Nanobody mutations at a surface of bacterial thioredoxin

The nanobody covered a surface of bacterial thioredoxin where two helical segments meet neighboring strands and loops, placing acidic side chains beside a stretch of nonpolar ones. All structures and binding outcomes described here were computed, and none was measured.

Target sequence: MVQLTRENFDEEVTEAVGRVLVDFWGPGCGPCRVMESVLEAVAARHPEVKVAQLDVAEHPDIAWAFRIVSVPTLLLFRDGVPVGEIVGAVPASRVEKLLAAA

Starting nanobody sequence: QVQLVESGGGLVQAGGSLRLSCAASGFNSIVWRMEWYRQAPGKEREGVARIGFFGHGTRYADSVKGRFTISRDNAKNTVYLQMNSLKPEDTAVYYCNVEALVSPLSLEDYWGQGTQVTVSA

Co-folded model of the target and the binder:
């Protein structure tokens, strides 16, 4: 999975073509590790979807820009536009439903 | 009140340079992307240059690559277009376009009034 920073966020997410699924996570977050495992499975089934992660403790300015108030939070981008959101750890089926709706 | 103020257009001879500016004000939210478009008489509006929030992810139309440079100053909420080696084909009205994140899942586009660039042979 792509690790997002200030230096690559524009290119990897907002200027990217297609769907990008961004996992906003933080250290010391048990539910974030559950969500990471879910996302690894989803990424394997959907090679056309880019899956990326952002550490909100390292990049609070990015988290603030997207109004991320809790972790984990999953944002779906399509052609650089945020089109879907899931707050909290969820099963892969909820993530699949989000992808199908986009 | 959201406002986009473009400046820097004018008449220039081929081979010359101009620097366009677009100052964005009145936003209570993040100005996500800043872009330049242009429209020549009888043609469709086309994208010229785009820059992401962090100053990376720049994109250029093939016709301007190597001649035009987009940049932004987030402290001033201002985007610039440095236009070098201008050609008569660059003659157009240049428009500033800004995308702002107005809610967690909502981007809105804002457009300036345009500034005329005329490049004489």
């Amino acid at each position: 999975m792509v690790q997002l920073t200030r230096e690559n966020f524009d290119e990897e997410v907002t200027e990217a073509v297609g769907r990008v699924l961004v996992d906003f996570w933080g250290p010391g977050c048990g539910p974030c590790r559950v969500m990471e495992s879910v996302l690894e499975a989803v990424a394997a089934r959907h090679p056309e979807v880019k899956v990326a992660q952002l550490d909100v403790a390292e990049h609070p300015d990015i988290a603030w820009a997207f109004r991320i108030v809790s972790v984990p939070t999953l944002l779906l981008f399509r052609d650089g536009v945020p089109v879907g959101e899931i707050v909290g750890a969820v099963p892969a089926s909820r993530v699949e439903k989000l992808l199908a709706a986009a | 009140q959201v406002q986009l103020v473009e400046s820097g257009g004018g008449l220039v001879q081929a081979g010359g340079s101009l620097r366009l500016s677009c100052a964005a004000s009145g936003f209570n939210s993040i100005v996500w992307r800043m872009e330049w478009y242009r429209q020549a008489p009888g043609k469709e509006r086309e994208g010229v240059a785009r820059i992401g929030f962090f100053g990376h992810g720049t994109r250029y139309a093939d016709s301007v690559k190597g001649r035009f440079t987009i940049s932004r100053d987030n402290a001033k909420n201002t985007v610039y277009l440095q236009m070098n080696s201008l050609k008569p084909e660059d003659t157009a009205v240049y428009y500033c376009n800004v995308e702002a994140l107005v809610s967690p899942l909502s981007l809105e586009d804002y457009w300036g009034q345009g500034t005329q660039v005329t490049v004489s042979a």

Numbering is sequential along each chain and follows no antibody scheme. In the starting design, CDR1 lay against target F9, T14 and W64 to F66, and CDR2 faced the target segment from R6 to E15. CDR3 reached target F66, R67 and the strand from V81 to E85. All mutations were in the nanobody, and each variant was built on, and compared with, the best design so far.

1. S29G/F53W/F54L altered CDR1 and CDR2. S29 had grazed target R67, F53 had offered only a backbone hydrogen bond to target D10, and F54 had touched target R6, F9, D10 and I62. Predicted binding was much stronger, and all three mutations were carried forward. W53 kept the backbone bond and settled against target F9, I62, A65 and F66, while L54 stayed near target R6 and F9 and G29 made no lasting contact. The larger indole probably covered nonpolar surface that phenylalanine had missed, although its contribution was not isolated.

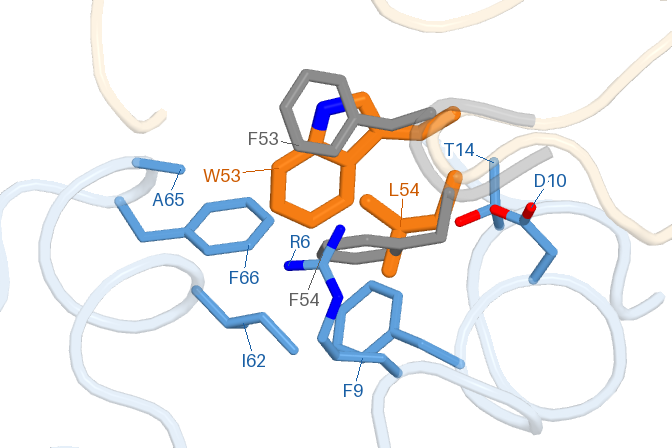
F53W and F54L beside target R6, F9, D10, I62, A65 and F66, with old side chains in gray, new ones in orange and target residues in blue. These views use one predicted model apiece and draw its polar contacts as dashes; the discussion ignores those that don't recur across predictions.

2. R50M/I51V/L105I replaced an arginine salt-bridged to target E15, an isoleucine that brushed the same glutamate, and a CDR3 leucine lying along target P82, V83 and G84. The variant was predicted to weaken binding greatly and was dropped. I105 retained the strand contacts and V51 had no persistent partner. M50 still touched target E15 but could not pair with its charge, a likely source of the loss.

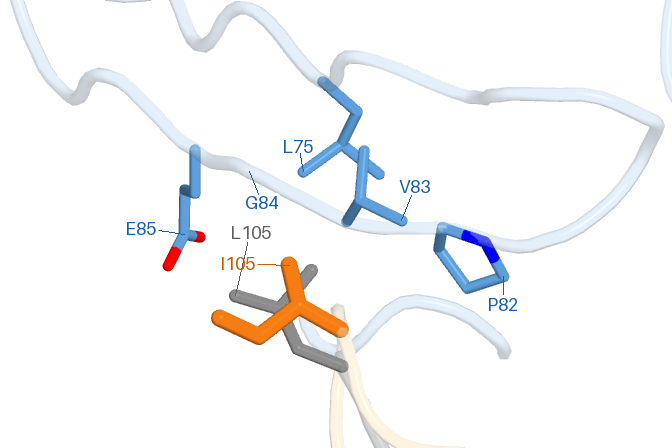
L105I beside target L75 and P82 to E85.

3. L54I/L105D changed the leucine next to target R6 and F9 and the leucine on target P82 to G84. Predicted binding was far weaker, and the variant was set aside. No reliable bound arrangement emerged. Aspartate may have been costly on a largely nonpolar strand near target E85, and the branching of isoleucine may have strained CDR2.

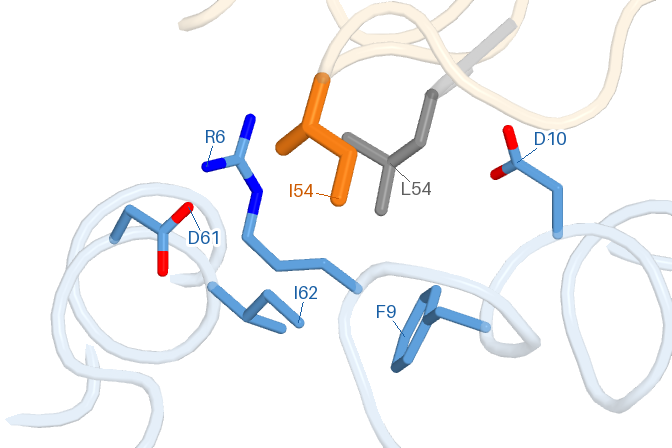
L54I beside target R6, F9, D10 and I62.

4. V102P/P104V shifted a proline within CDR3. V102 had skimmed target R67, and P104 had rested against it. The pair was computed to be highly favorable and joined the best design so far. V104 now reached target F66 and L75, binder I30 gained contact with target F66, and P102 remained peripheral. Moving the proline may have reshaped the loop so that valine could enter a nonpolar recess.

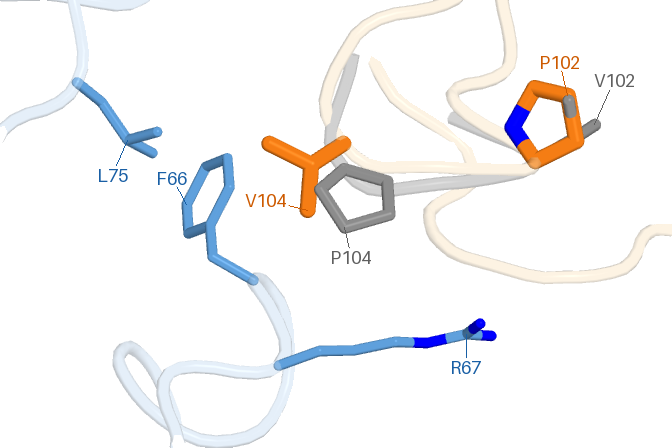
V102P and P104V beside target F66, R67 and L75.

5. I30S/R50Y/G52W replaced the isoleucine on target A65 and F66, the arginine paired with target E15, and a glycine lying close to target D10, T14 and E15. Predicted binding became much weaker, so none was retained. The complex could not be modelled with confidence. Lost nonpolar contact, a lost salt bridge and crowding by tryptophan were all plausible causes.

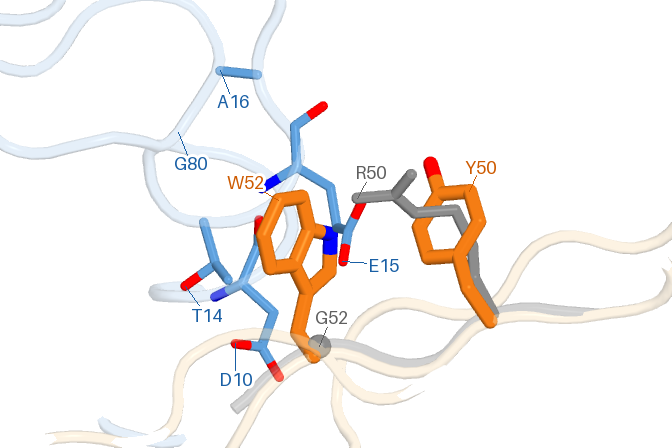
G52W and R50Y, overlaid on the earlier design's pose, near target D10, T14 and E15.

6. L54P/L101T/V104L altered residues that had touched target R6, F9 and I62 (L54), target P82 (L101), and target F66 and L75 (V104). The combination was computed to be strongly unfavorable and was discarded. Its placement on the target was uncertain. Proline lacks an amide hydrogen and may have disrupted the backbone bonding to target D10, though either CDR3 mutation could also have mattered.

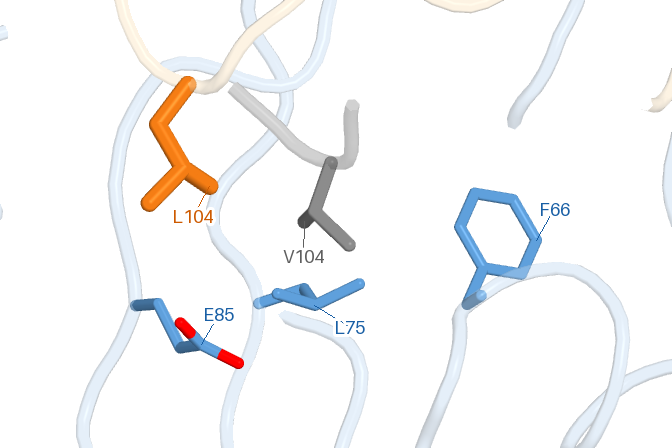
V104L, overlaid on the earlier design's pose, near target F66, L75 and E85.

7. I30M/W53H changed two residues that shared target A65 and F66, with W53 also covering target F9 and I62. These mutations were predicted to weaken binding sharply and were not kept. No dependable model of the interface resulted. Histidine, smaller and more polar than tryptophan, would be expected to cover this patch poorly.

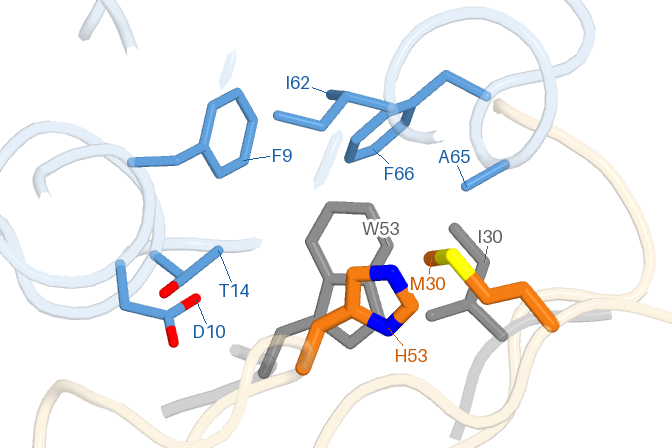
W53H and I30M beside target F9, I62, A65 and F66.

8. R50Y/L101I/L107F replaced the charged partner of target E15 and the leucines on target P82 and V81. Predicted binding was far weaker, and the best design so far stood. The variant found no well-defined position. Removing the salt bridge was again a possible cause, and the result said little about either CDR3 mutation alone.

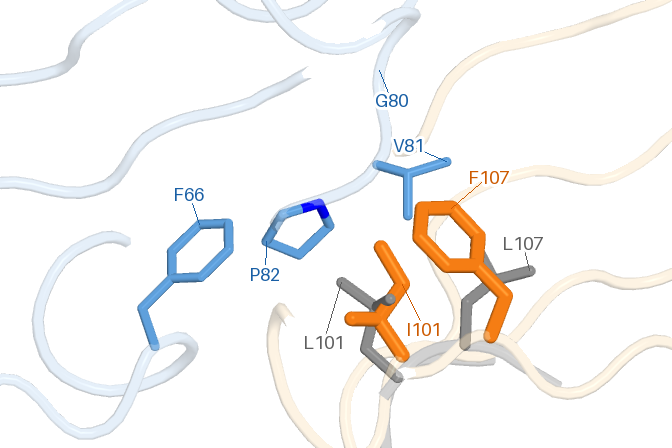
L107F and L101I, overlaid on the earlier design's pose, near target V81 and P82.

9. I30L/G52Y/V104F altered the contacts with target A65 and F66 (I30) and target F66 and L75 (V104), along with the glycine near target D10, T14 and E15. The set was computed to be very unfavorable and was abandoned. The binding geometry was unresolved, but two added aromatic rings may have exceeded the available space.

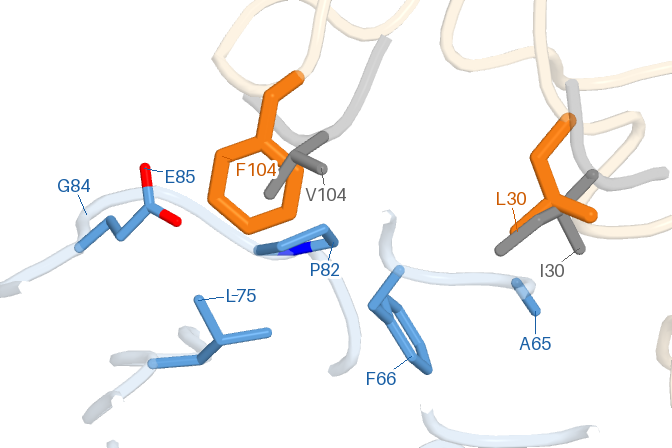
V104F and I30L beside target A65, F66, L75 and P82.

10. G52S/L101I/L107I changed the same glycine and the leucines touching target P82 and V81. Predicted binding was much weaker, and the variant was not pursued. S52 hydrogen-bonded to target D10 and both isoleucines kept their partners, but binder V104 lost target F66 and binder R33 lost some contact with target T14 and G80. Even a small side chain at position 52 may have shifted the nanobody at a cost greater than the new bond repaid.

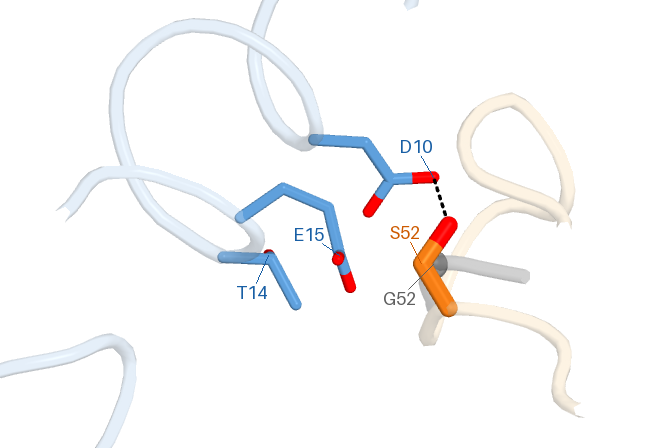
G52S beside target D10, T14 and E15.

11. I30L/L54Y/L105I replaced residues resting on target A65 and F66, on target R6, F9 and I62, and on target P82 to G84, respectively. The variant was predicted to weaken binding greatly and was dropped. Y54 added a hydrogen bond to target D61 but left target F9, while L30 lost target F66 and I105 lost target P82. The polar gain apparently did not offset these nonpolar losses.

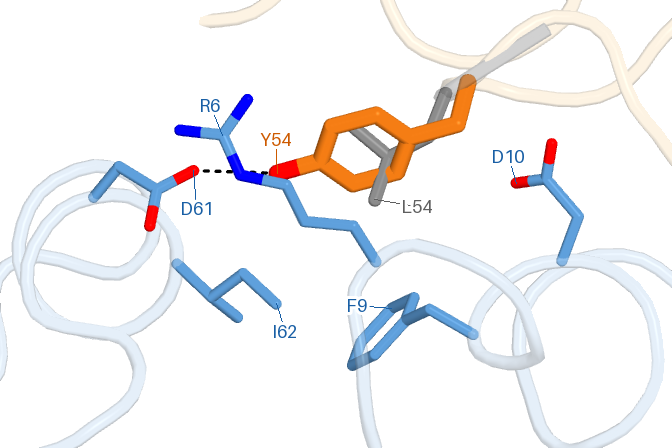
L54Y beside target R6, F9, D61 and I62.

12. I30V/W53F/L54F shortened the residue on target A65 and F66 and restored both original phenylalanines, where W53 and L54 had together covered target R6, F9, I62, A65 and F66. Predicted binding was far weaker, and none was adopted. F53 kept only its backbone bond to target D10, and V30 exchanged target F66 for W64. F54 added contact with target D10, which seemingly could not replace the coverage supplied by tryptophan.

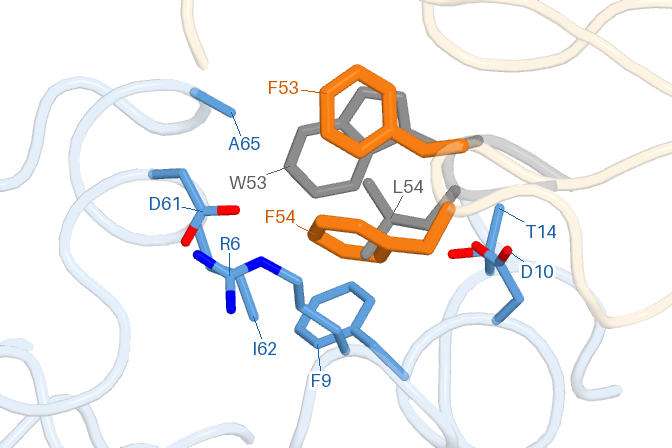
L54F and W53F beside target R6, F9, D10, I62 and A65.

13. R50Y/L54E/G55K changed the arginine at target E15, the leucine on target R6, F9 and I62, and a glycine whose backbone bonded to target D10. This was computed to be strongly unfavorable and was set aside. No trustworthy complex was obtained. Besides the loss of the salt bridge, a glutamate next to target F9 and the acidic D10 was probably a poor match.

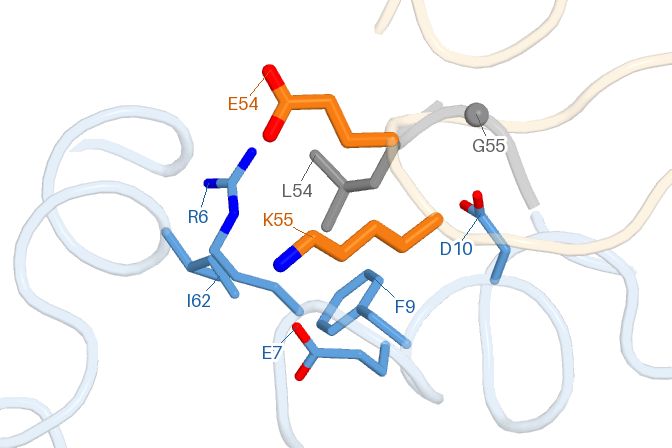
L54E and G55K, overlaid on the earlier design's pose, near target R6, E7, F9, D10 and I62.

14. L105F/L107F/D109S altered CDR3, where L105 had lain along target P82 to G84, L107 had touched target V81, and D109 had made no regular contact. The mutations were predicted to strengthen binding and were carried forward. F105 extended its reach to target L75 and E85, F107 stayed on target V81, and S109 remained clear of the target. Binder V104 traded target L75 for R67 and P82. Broader coverage of the strands by F105 was a likely benefit, although the mutations were not separated.

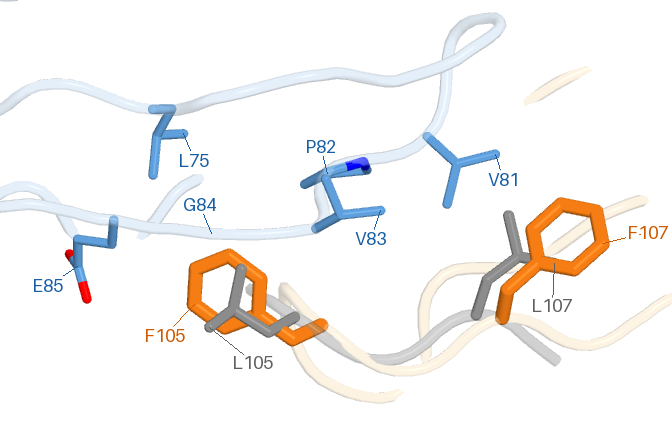
L105F and L107F beside target L75 and V81 to E85.

15. L54A/L101F replaced the leucine against target R6, F9 and I62 and the leucine against target P82. Predicted binding was much weaker, so both leucines stayed. The model gave no credible docking position. Alanine may have left a gap at one site, or phenylalanine may have crowded the other.

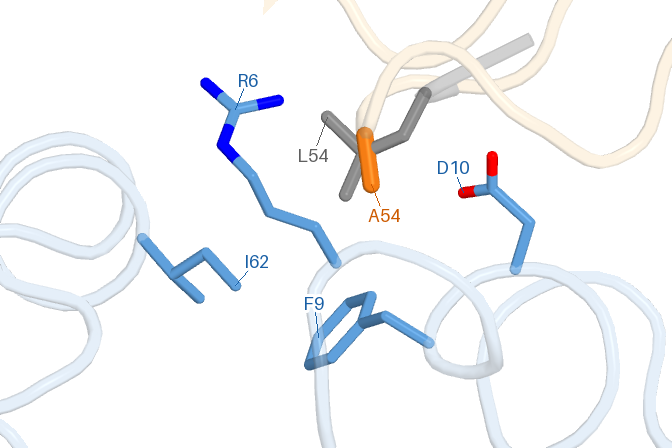
L54A beside target R6, F9, D10 and I62.

16. R50K/G55T/V104Y changed the partner of target E15, the glycine bonded to target D10, and the valine touching target F66, R67 and P82. The variant was computed to be highly unfavorable and was discarded. Its interface could not be established. Lysine preserved the charge but perhaps not the reach of arginine, and the other mutations added bulk where room may have been scarce.

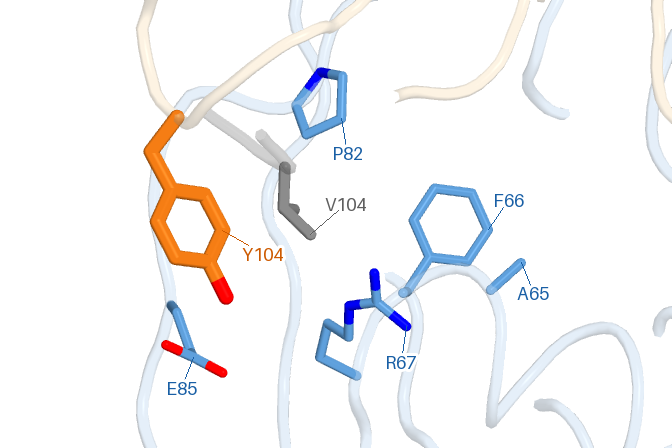
V104Y, overlaid on the earlier design's pose, near target F66, R67 and P82.

17. I30V/L54G/V104N altered three nonpolar residues that together touched target R6, F9, I62, A65, F66, R67 and P82. Predicted binding was far weaker, and the variant was not retained. No convincing bound structure was found. Trimming two side chains and making the third polar probably removed too much hydrophobic contact.

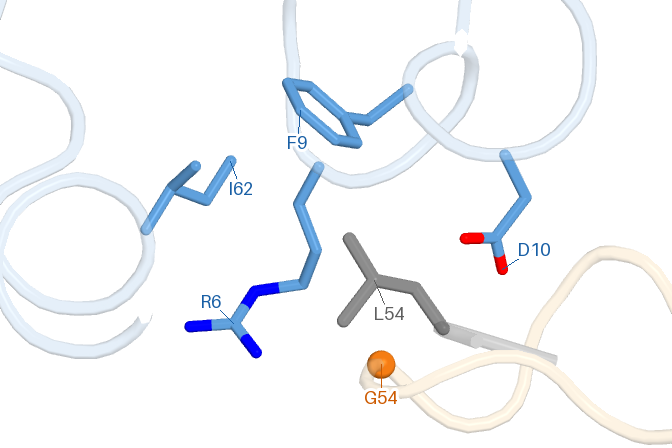
L54G beside target R6, F9, D10 and I62.

18. R50I/L54M/G55Q replaced the CDR2 residues facing target E15 (R50), target R6, F9 and I62 (L54), and target D10 (G55). These were predicted to weaken binding greatly and were dropped. The bound orientation was again uncertain. Methionine was a mild substitution, so the lost salt bridge or the lost glycine flexibility seemed likelier causes.

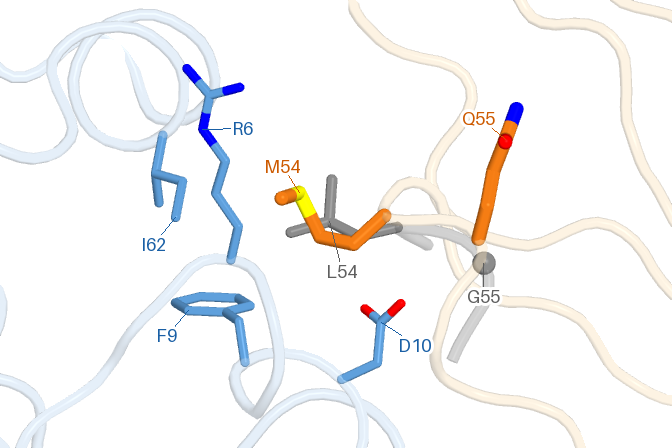
L54M and G55Q, overlaid on the earlier design's pose, near target R6, F9, D10 and I62.

The best design overall was variant 14, which carried S29G/F53W/F54L/V102P/P104V/L105F/L107F/D109S. Its interface was modelled with confidence, and its predicted binding was much stronger than that of the starting design.

Final nanobody sequence: QVQLVESGGGLVQAGGSLRLSCAASGFNGIVWRMEWYRQAPGKEREGVARIGWLGHGTRYADSVKGRFTISRDNAKNTVYLQMNSLKPEDTAVYYCNVEALPSVFSFESYWGQGTQVTVSA

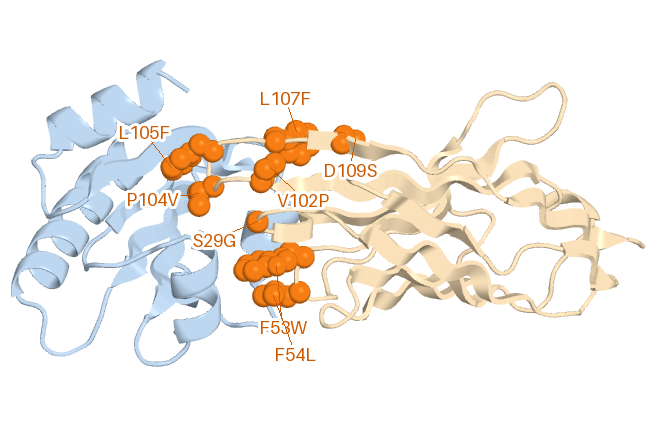
The final complex, with the target in pale blue, the nanobody in pale orange and side chains that differ from the start as orange spheres.

The predictions favored close nonpolar coverage of two adjoining target regions. On the helical patch of target F9, I62, A65 and F66, they favored a large tryptophan at binder position 53, flanked by L54 and I30. Between target F66 and the strands, they favored a compact valine at binder position 104, with proline at 102, and a broad phenylalanine at 105 over target L75 and P82 to E85. Binder L101 and F107 covered target P82 and V81.

At the acidic edge, the predictions favored binder R50 paired with target E15, and glycines at 52 and 55 in a loop whose backbone bonded to target D10. Binder W32 and R33 also hydrogen-bonded to the target backbone but were never varied. The predictions disfavored variants that removed R50, added side chains at those glycines, enlarged V104, or put charged or polar residues on the nonpolar patches. Because every variant combined mutations, these preferences for single positions remained inferences.